# Shaping a minibinder for an Acinetobacter DUF4268 protein

The target is a DUF4268 domain-containing protein from Acinetobacter.

Target sequence: MDMLSQFTQWVNKQSAIAKQQGFMIEINIHESYFTQIFLDNDEFIAEITFWKNYNLFHVEILSTCSEEHLYINSGEYDPNIKFSDFFSDFLERLQLKNEYDFN

Starting binder sequence: MSEEERLKELKKYAKETILSSSLEQYAELFLKKTGGDPSEEALEEFIQDIENIKAKWKKRLNQ

Predicted structure:
Amino acid sequence: MDMLSQFTQWVNKQSAIAKQQGFMIEINIHESYFTQIFLDNDEFIAEITFWKNYNLFHVEILSTCSEEHLYINSGEYDPNIKFSDFFSDFLERLQLKNEYDFN
Amino acid sequence: MSEEERLKELKKYAKETILSSSLEQYAELFLKKTGGDPSEEALEEFIQDIENIKAKWKKRLNQ
């Protein structure tokens, strides 16, 4: 299973957690190209895009109050790091729990 | 303008801007990986992929 498919599985799992915390979720899957998740609530508009080519990721968080970017990052995903760990800073900035926060 | 309308417009703007930013990063990496001198064939495939992605994305934004 390629990294893009693994990312899509992770996103589906993470979206369920985010919905419980009041986020609106939109997942866009372009088979063979990328998977993207948008997350928004009254405070944040955010996204992760993960590209099949090069395992390129792009993340952004926008504040709805200031209308400015709080976080922007792009690069090549490191497959030796779990998605939950790799994107932990993104999740933390959105005040989202990940699969590791369920004591 | 109401707060609800402001948030709706902000989300639309954000989705459009994010796609543009993501495609720019993708193109920059393509050029880095090919050393800024891709074969004609690689370049044509890349351009076609970009156009296909943009067309599908524009279709979604208009729904």

All structures and binding outcomes here are computed predictions, not measurements.

## The middle of helix 1

Trial 1. Binder A14 only grazes target I45 and L62. What does the mutation A14V do?

Prediction: The variant ranks worse, so the starting design remains the template, the best design so far. No reliable pose emerges to explain this, though β-branched valine may sit poorly in the helix.

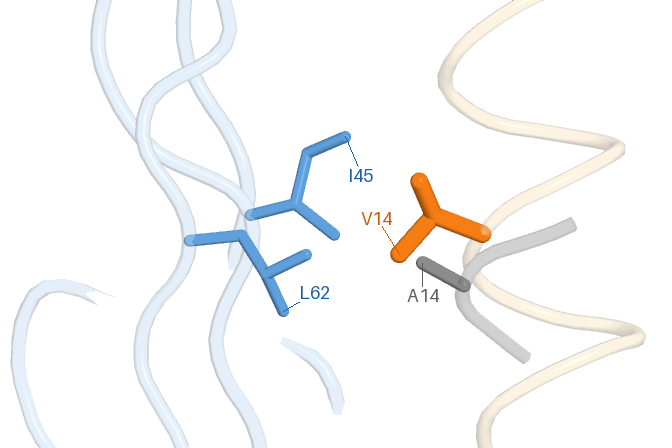
A14V beside target I45 and L62, with the old side chain in gray, the new one in orange and target residues in blue. Only one of the repeated predictions is pictured each time, with dashes for its possible hydrogen bonds; the text goes by what most predictions agree on, which may be fewer bonds.

Trial 2. Binder S21 scarcely reaches target H58 and E60. How does S21R fare?

Prediction: Predicted affinity rises, and S21R joins the template. Arginine lies against target E60, forms a salt bridge with it and hydrogen-bonds to H69. Its length and positive charge probably engage partners that serine is too short to use.

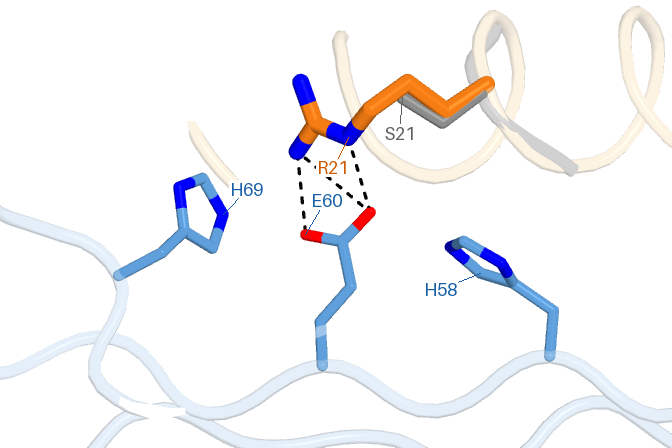
S21R with target H58, E60 and H69.

Trial 3. Binder S22 hydrogen-bonds to target W51 and touches H58, while binder Y26 meets target W51, N53 and L56, hydrogen-bonding to N53. What follows from S22N+Y26I?

Prediction: It ranks about the same, and the template stays. Asparagine adds contact with target T49, while isoleucine loses N53. A gain and a loss may be cancelling.

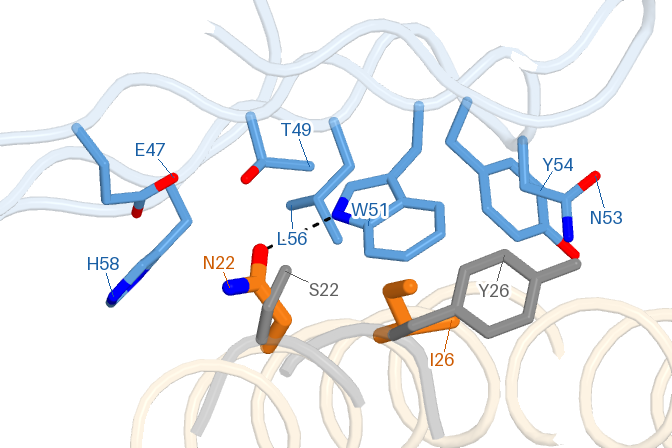
S22N+Y26I among target T49, W51, N53, L56 and H58.

## Both helices across the target's strands

Trial 4. Binder L10 nestles among target I45, L62, T64 and E67, and binder R60, in helix 2, rests on target N28. What is the effect of L10P+R60N?

Prediction: This is a poorer predicted binder. Asparagine hydrogen-bonds to target N28, but proline only brushes E67, and binder R6 and L7 lose their hold on that target loop. Proline likely distorts helix 1, although its effect is not isolated.

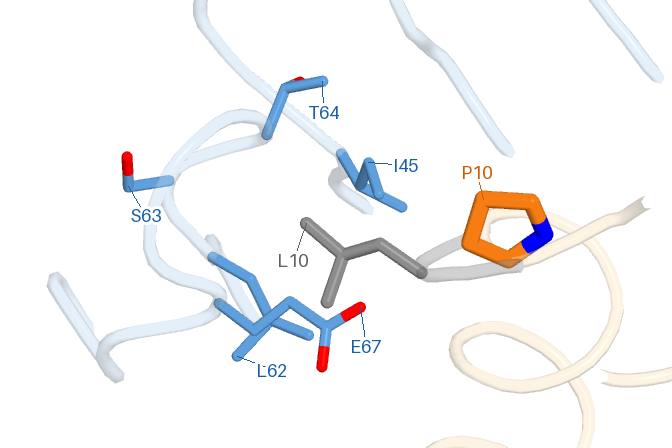
L10P near target I45, L62, T64 and E67.

Trial 5. Binder A14 has only glancing contact with target I45 and L62, and binder K56 leans on target H30. What happens with A14F+K56F?

Prediction: The pair ranks better, and both mutations enter the template. Binder F14 spreads over target F38, I45, A46, E47, E60 and L62, while binder F56 covers target N28, I29, H30 and F34. Each ring plausibly buries strand surface that was left open, but their shares of the gain are unknown.

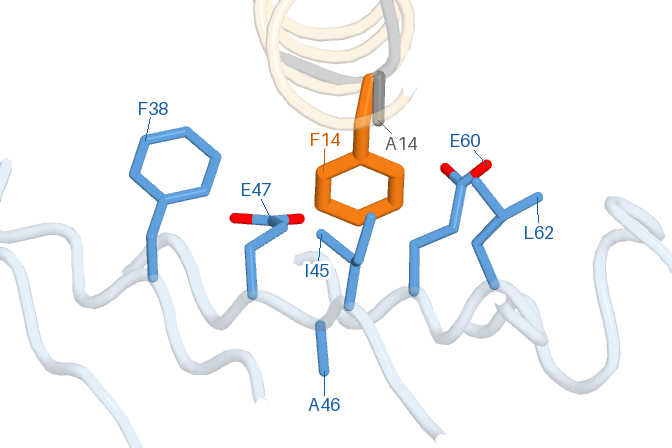
A14F with target F38, I45, A46, E47, E60 and L62.

Trial 6. Binder L7 touches target T64, and binder K11 meets target I45 and forms a salt bridge with D40. Binder F14 covers the patch around target I45, and binder D49 hydrogen-bonds to target Y33. What does L7Q+K11R+F14V+D49L do?

Prediction: Predicted affinity falls sharply. The pose shifts, and although arginine keeps the bridge to target D40, glutamine loses T64, valine reaches only I45 and L62, and leucine drops the Y33 hydrogen bond. Removing the ring is a likely contributor.

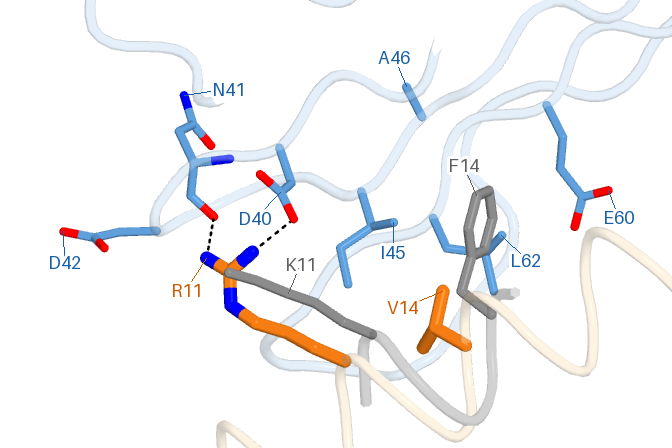
F14V and K11R near target D40, N41, I45 and L62.

Trial 7. Binder R21 pairs with target E60, and binder Q25 hydrogen-bonds to target W51 and the backbone of target F57. Binder L29 lies on target Y54 and L56, and binder D49 bonds to target Y33. How does R21Y+Q25G+L29D+D49F compare?

Prediction: It ranks far worse. With no dependable pose, contacts cannot explain the result. Stripping polar partners, loosening the helix with glycine and placing a charge on a hydrophobic patch could all contribute.

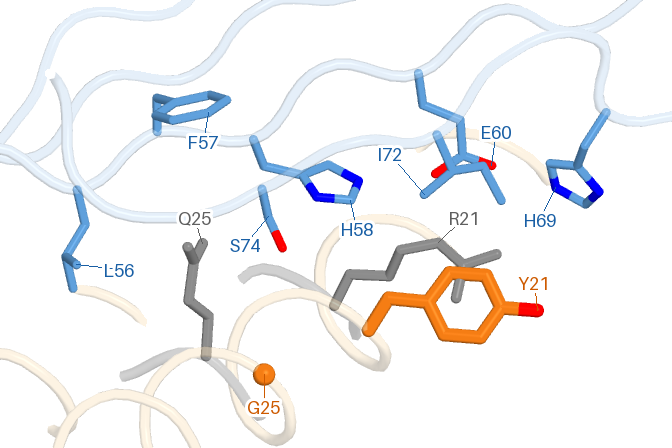
R21Y and Q25G near target F57, H58, E60 and S74.

## Charged residues early in helix 1

Trial 8. Binder R6 hydrogen-bonds to the backbone of target T64 and forms a salt bridge with E67. Binder K15 pairs with target E26 and lies along F38. What comes of R6S+K15I?

Prediction: The result is a far poorer predicted binder. Serine makes no lasting contact, and isoleucine keeps only target F38. Losing two salt bridges to this acidic surface is the probable cost.

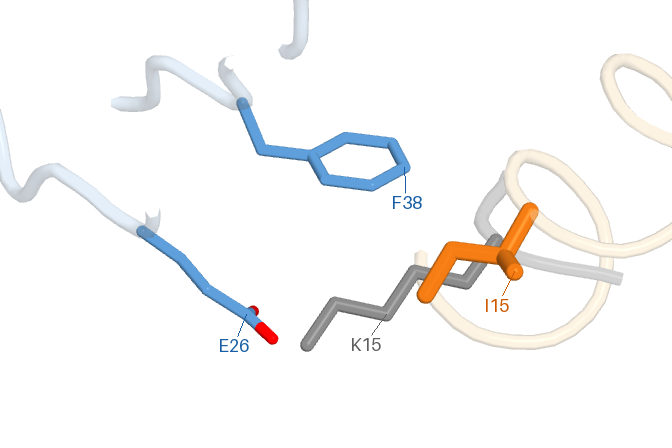
K15I with target E26 and F38.

Trial 9. Binder R6 holds target T64 and E67, and binder D49 hydrogen-bonds to target Y33. What about R6W+D49E?

Prediction: Predicted affinity falls. Tryptophan contacts both target loop residues and hydrogen-bonds to E67, but the salt bridge and backbone bond are gone. Glutamate touches target Y33 without a hydrogen bond. Contact alone seems not to replace the original polar pairings.

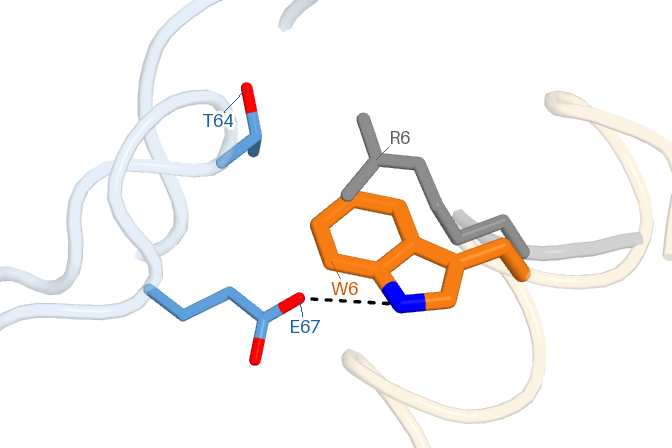
R6W with target T64 and E67.

## Around target W51 and along helix 1

Trial 10. Binder S22 touches target W51, and binder L29 meets target Y54 and L56. Binder N52 hydrogen-bonds to target Y33, and binder W57 spans target F34, Q36 and F38. What does S22N+L29M+N52E+W57F bring?

Prediction: It is a better predicted binder and becomes the template. Asparagine hydrogen-bonds to target T49 and W51, and methionine adds E76, which also gains a salt bridge from binder K33. Glutamate merely touches target Y33, and phenylalanine keeps only F34. The new polar bonds may outweigh these losses, but no mutation can be credited alone.

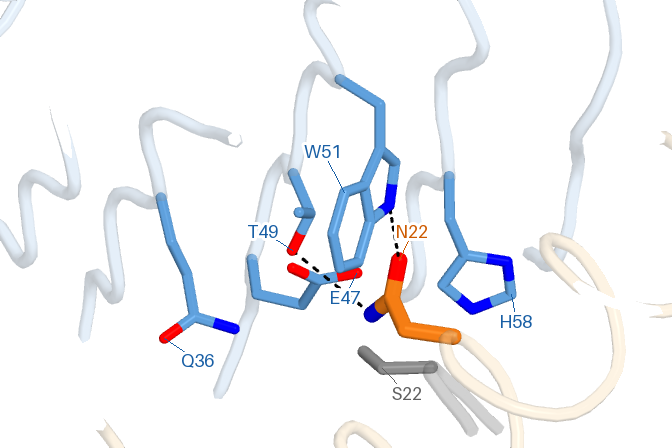
S22N near target T49, W51 and H58.

Trial 11. Binder L7 rests against target T64. What does L7F change?

Prediction: Predicted affinity is about level, so the template keeps leucine. The ring adds target D40 and I45, and the contacts do not explain why that brings no benefit.

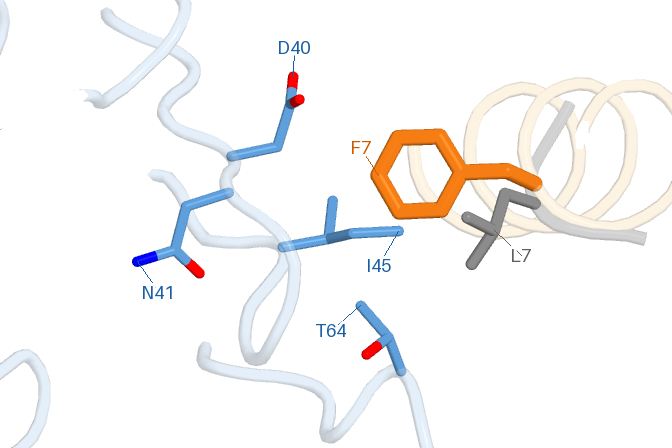
L7F with target D40, N41, I45 and T64.

Trial 12. Binder I18 sits on target F38, E47 and E60, and binder Q25 now hydrogen-bonds to target S74. How does I18V+Q25K fare?

Prediction: It ranks better, and both mutations are carried forward. Valine keeps the same partners, while lysine lies along target L56 and S74 without the hydrogen bond. Binder R21, N22 and Y26 gain contacts with target H69, H58 and Y54, respectively, suggesting that the helix settles more snugly.

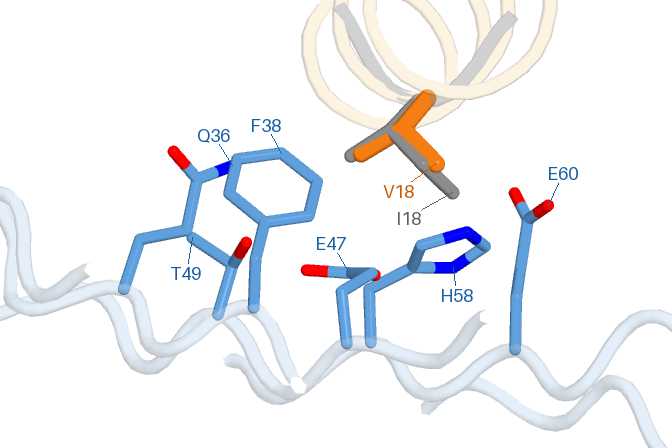
I18V near target F38, E47 and E60.

Trial 13. Binder L7 still touches target T64, while binder L61 has no stable partner on the target. What happens with L7F+L61M?

Prediction: The ranking is essentially unchanged, and neither mutation is kept. Phenylalanine again adds target D40 and I45, methionine stays off the interface, and binder R21 loses its bond to target H69. Extra bulk at binder position 7 appears to offer little.

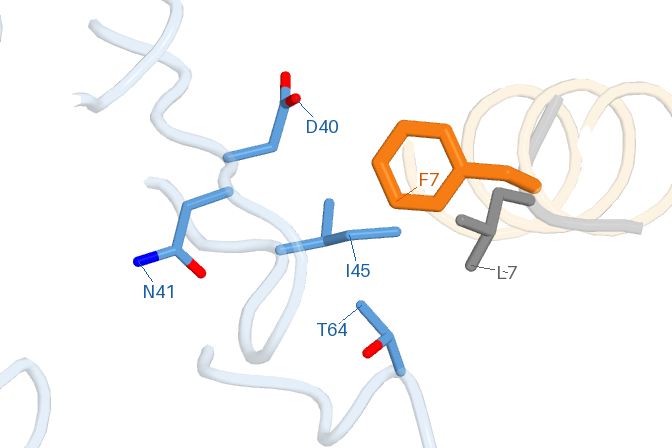
L7F beside target D40, I45 and T64.

## The target's aromatic patch and neighboring strands

Trial 14. Binder L7 meets target T64, and binder K11 pairs with target D40. Binder N22 hydrogen-bonds to target T49 and W51, and binder Y26 bonds to target N53 amid W51, Y54 and L56. What results from L7A+K11L+N22F+Y26W?

Prediction: Predicted affinity falls steeply. Both new rings contact target W51 and L56, but the hydrogen bonds vanish. Alanine loses target T64, and leucine trades the D40 salt bridge for contact with I45. Added hydrophobic surface apparently cannot repay these losses.

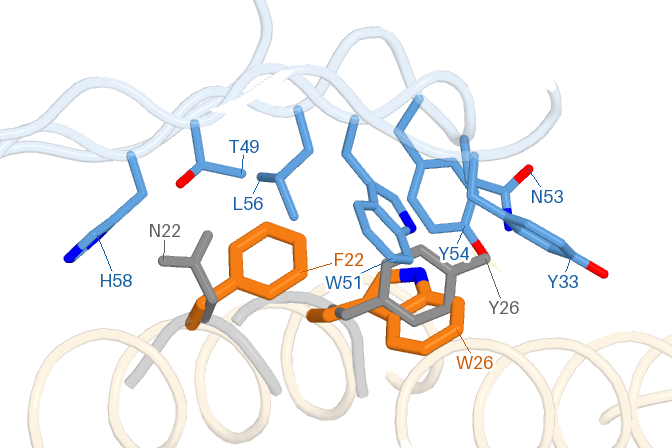
Y26W and N22F among target T49, W51, N53, Y54 and L56.

Trial 15. Binder L7 touches target T64, binder Y26 and D49 hydrogen-bond to target N53 and Y33, respectively, and binder F56 covers target N28, I29, H30 and F34. What does L7F+Y26D+D49T+F56G do?

Prediction: The variant ranks far worse. It adopts a different pose, with aspartate bonding to target H58 and S74 and threonine to W51. Binder F7 and G56 make little or no contact. Removing an aromatic anchor from each helix probably undermines the original arrangement.

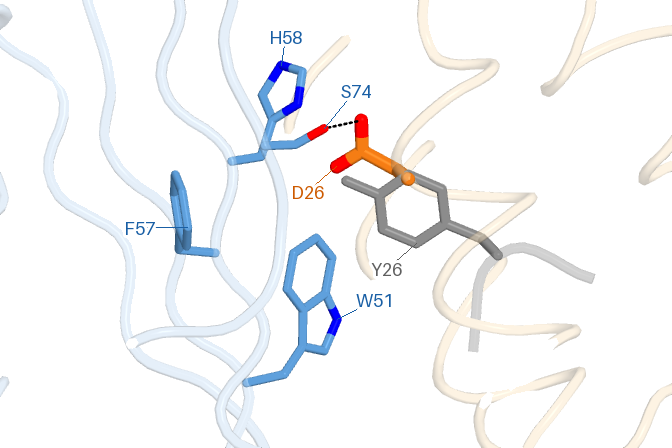
Y26D near target W51, H58 and S74, with the old binder laid onto the new pose.

Trial 16. Binder F14 fills the patch around target I45 and L62, and binder N22 bonds to target T49 and W51. Binder E52 touches target Y33, and binder A55 has no regular contact. How does F14G+N22S+E52N+A55E compare?

Prediction: This is a poorer predicted binder. Glycine just skims target L62, serine loses T49, and asparagine restores a hydrogen bond to Y33. Binder E55 stays clear of the target. The missing ring likely matters, though two earlier mutations are also reversed.

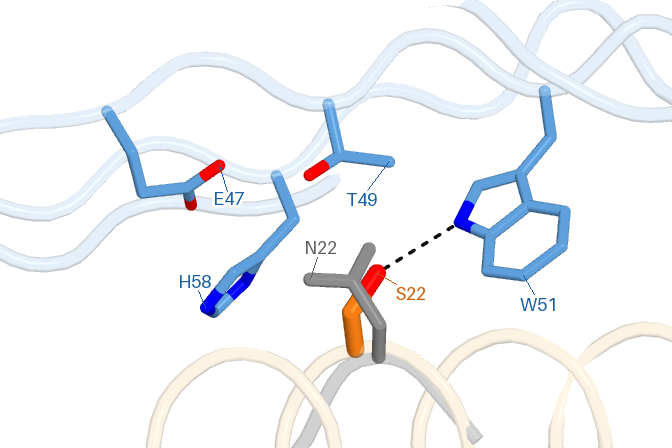
N22S with target E47, T49, W51 and H58.

Trial 17. Binder L10 sits among target I45, L62, T64 and E67, and binder R21 engages target E60 and H69. Binder Y26 bonds to target N53, and binder I53 lies against target Y33 and W51. What follows from L10H+R21I+Y26F+I53R?

Prediction: It ranks far worse. No trustworthy pose is available to show why. Polar side chains at two hydrophobic positions could be responsible, as could losing the charge of binder R21 and the hydroxyl of Y26.

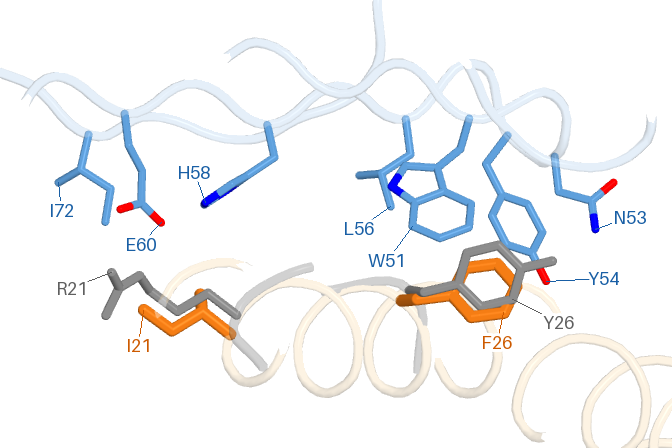
Y26F and R21I near target W51, N53, H58 and E60, with the variant laid onto the earlier design's pose.

## The C-terminal part of helix 2

Trial 18. Binder L61 makes no persistent contact with the target. What does L61M do alone?

Prediction: Predicted affinity holds about steady, and the template stays. Methionine finds no partner either, as might be expected for a conservative swap outside the interface.

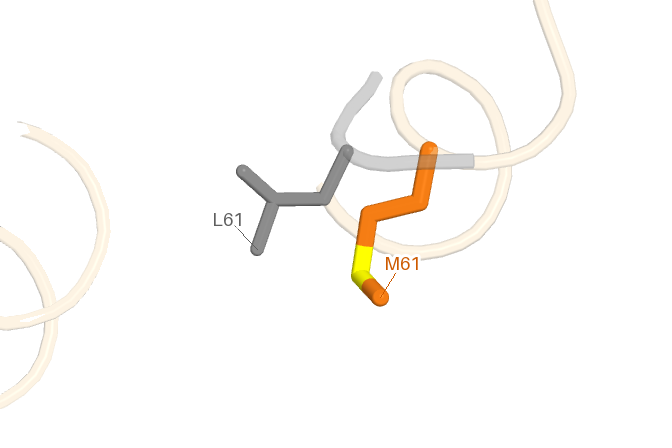
L61M, with no target residue close enough to be drawn.

Trial 19. Binder R21 pairs with target E60 and hydrogen-bonds to H69, while binder R60 pairs with target E26 and hydrogen-bonds to N28. What is the effect of R21K+R60Y?

Prediction: The pair ranks worse and is not kept. Lysine preserves the bridge to target E60 and touches H58, but loses H69. Tyrosine contacts target N28 and F38 and bonds to Q36, giving up the E26 bridge. Arginine's ability to combine a salt bridge with a further hydrogen bond may matter at either site.

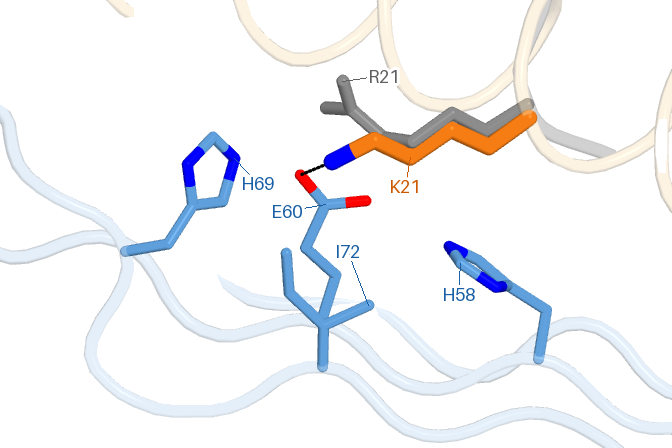
R21K with target H58, E60, H69 and I72.

## The whole interface

The best design is the template from trial 12, a far better predicted binder than the start, with a confidently modelled interface. It carries A14F+I18V+S21R+S22N+Q25K+L29M+N52E+K56F+W57F.

Final sequence: MSEEERLKELKKYFKETVLSRNLEKYAEMFLKKTGGDPSEEALEEFIQDIEEIKAFFKKRLNQ

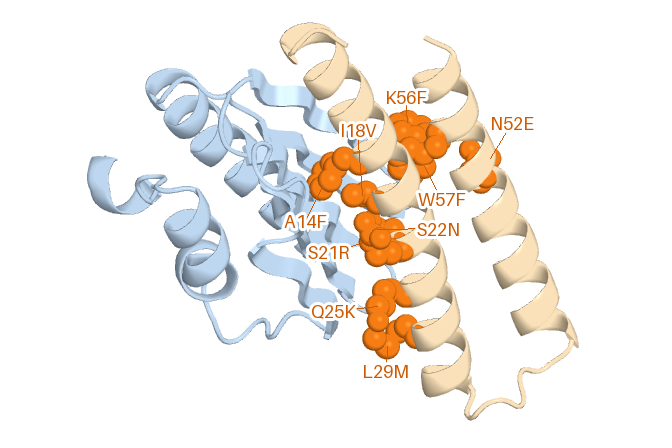
The final complex, with the target in pale blue, the binder in pale orange and side chains that differ from the start as orange spheres.

The predictions favor a binder that covers the target's strands with hydrophobic side chains. On helix 1, binder L10, F14 and V18 cover the region around target F38, I45 and L62. On helix 2, binder I53 meets target Y33 and W51, and binder F56 lays a ring over target H30 and F34.

Around these, the favored designs place positive charges opposite acids: binder R6, K11, R21 and K33 face target E67, D40, E60 and E76, respectively, and binder K15 and R60 share target E26. Near the target's aromatic residues they use hydrogen-bonding side chains, with binder N22 for target T49 and W51, binder Y26 for target N53, and binder D49 for target Y33. Only S21R shows a gain on its own, so the other preferences rest on combined mutations and modelled contacts.

The predictions argue against proline or glycine at interface positions in the helices, small residues in place of the binder's aromatic anchors, and trading salt bridges or hydrogen bonds for bulk alone. Phenylalanine at binder position 7 and methionine at 61 bring no predicted gain.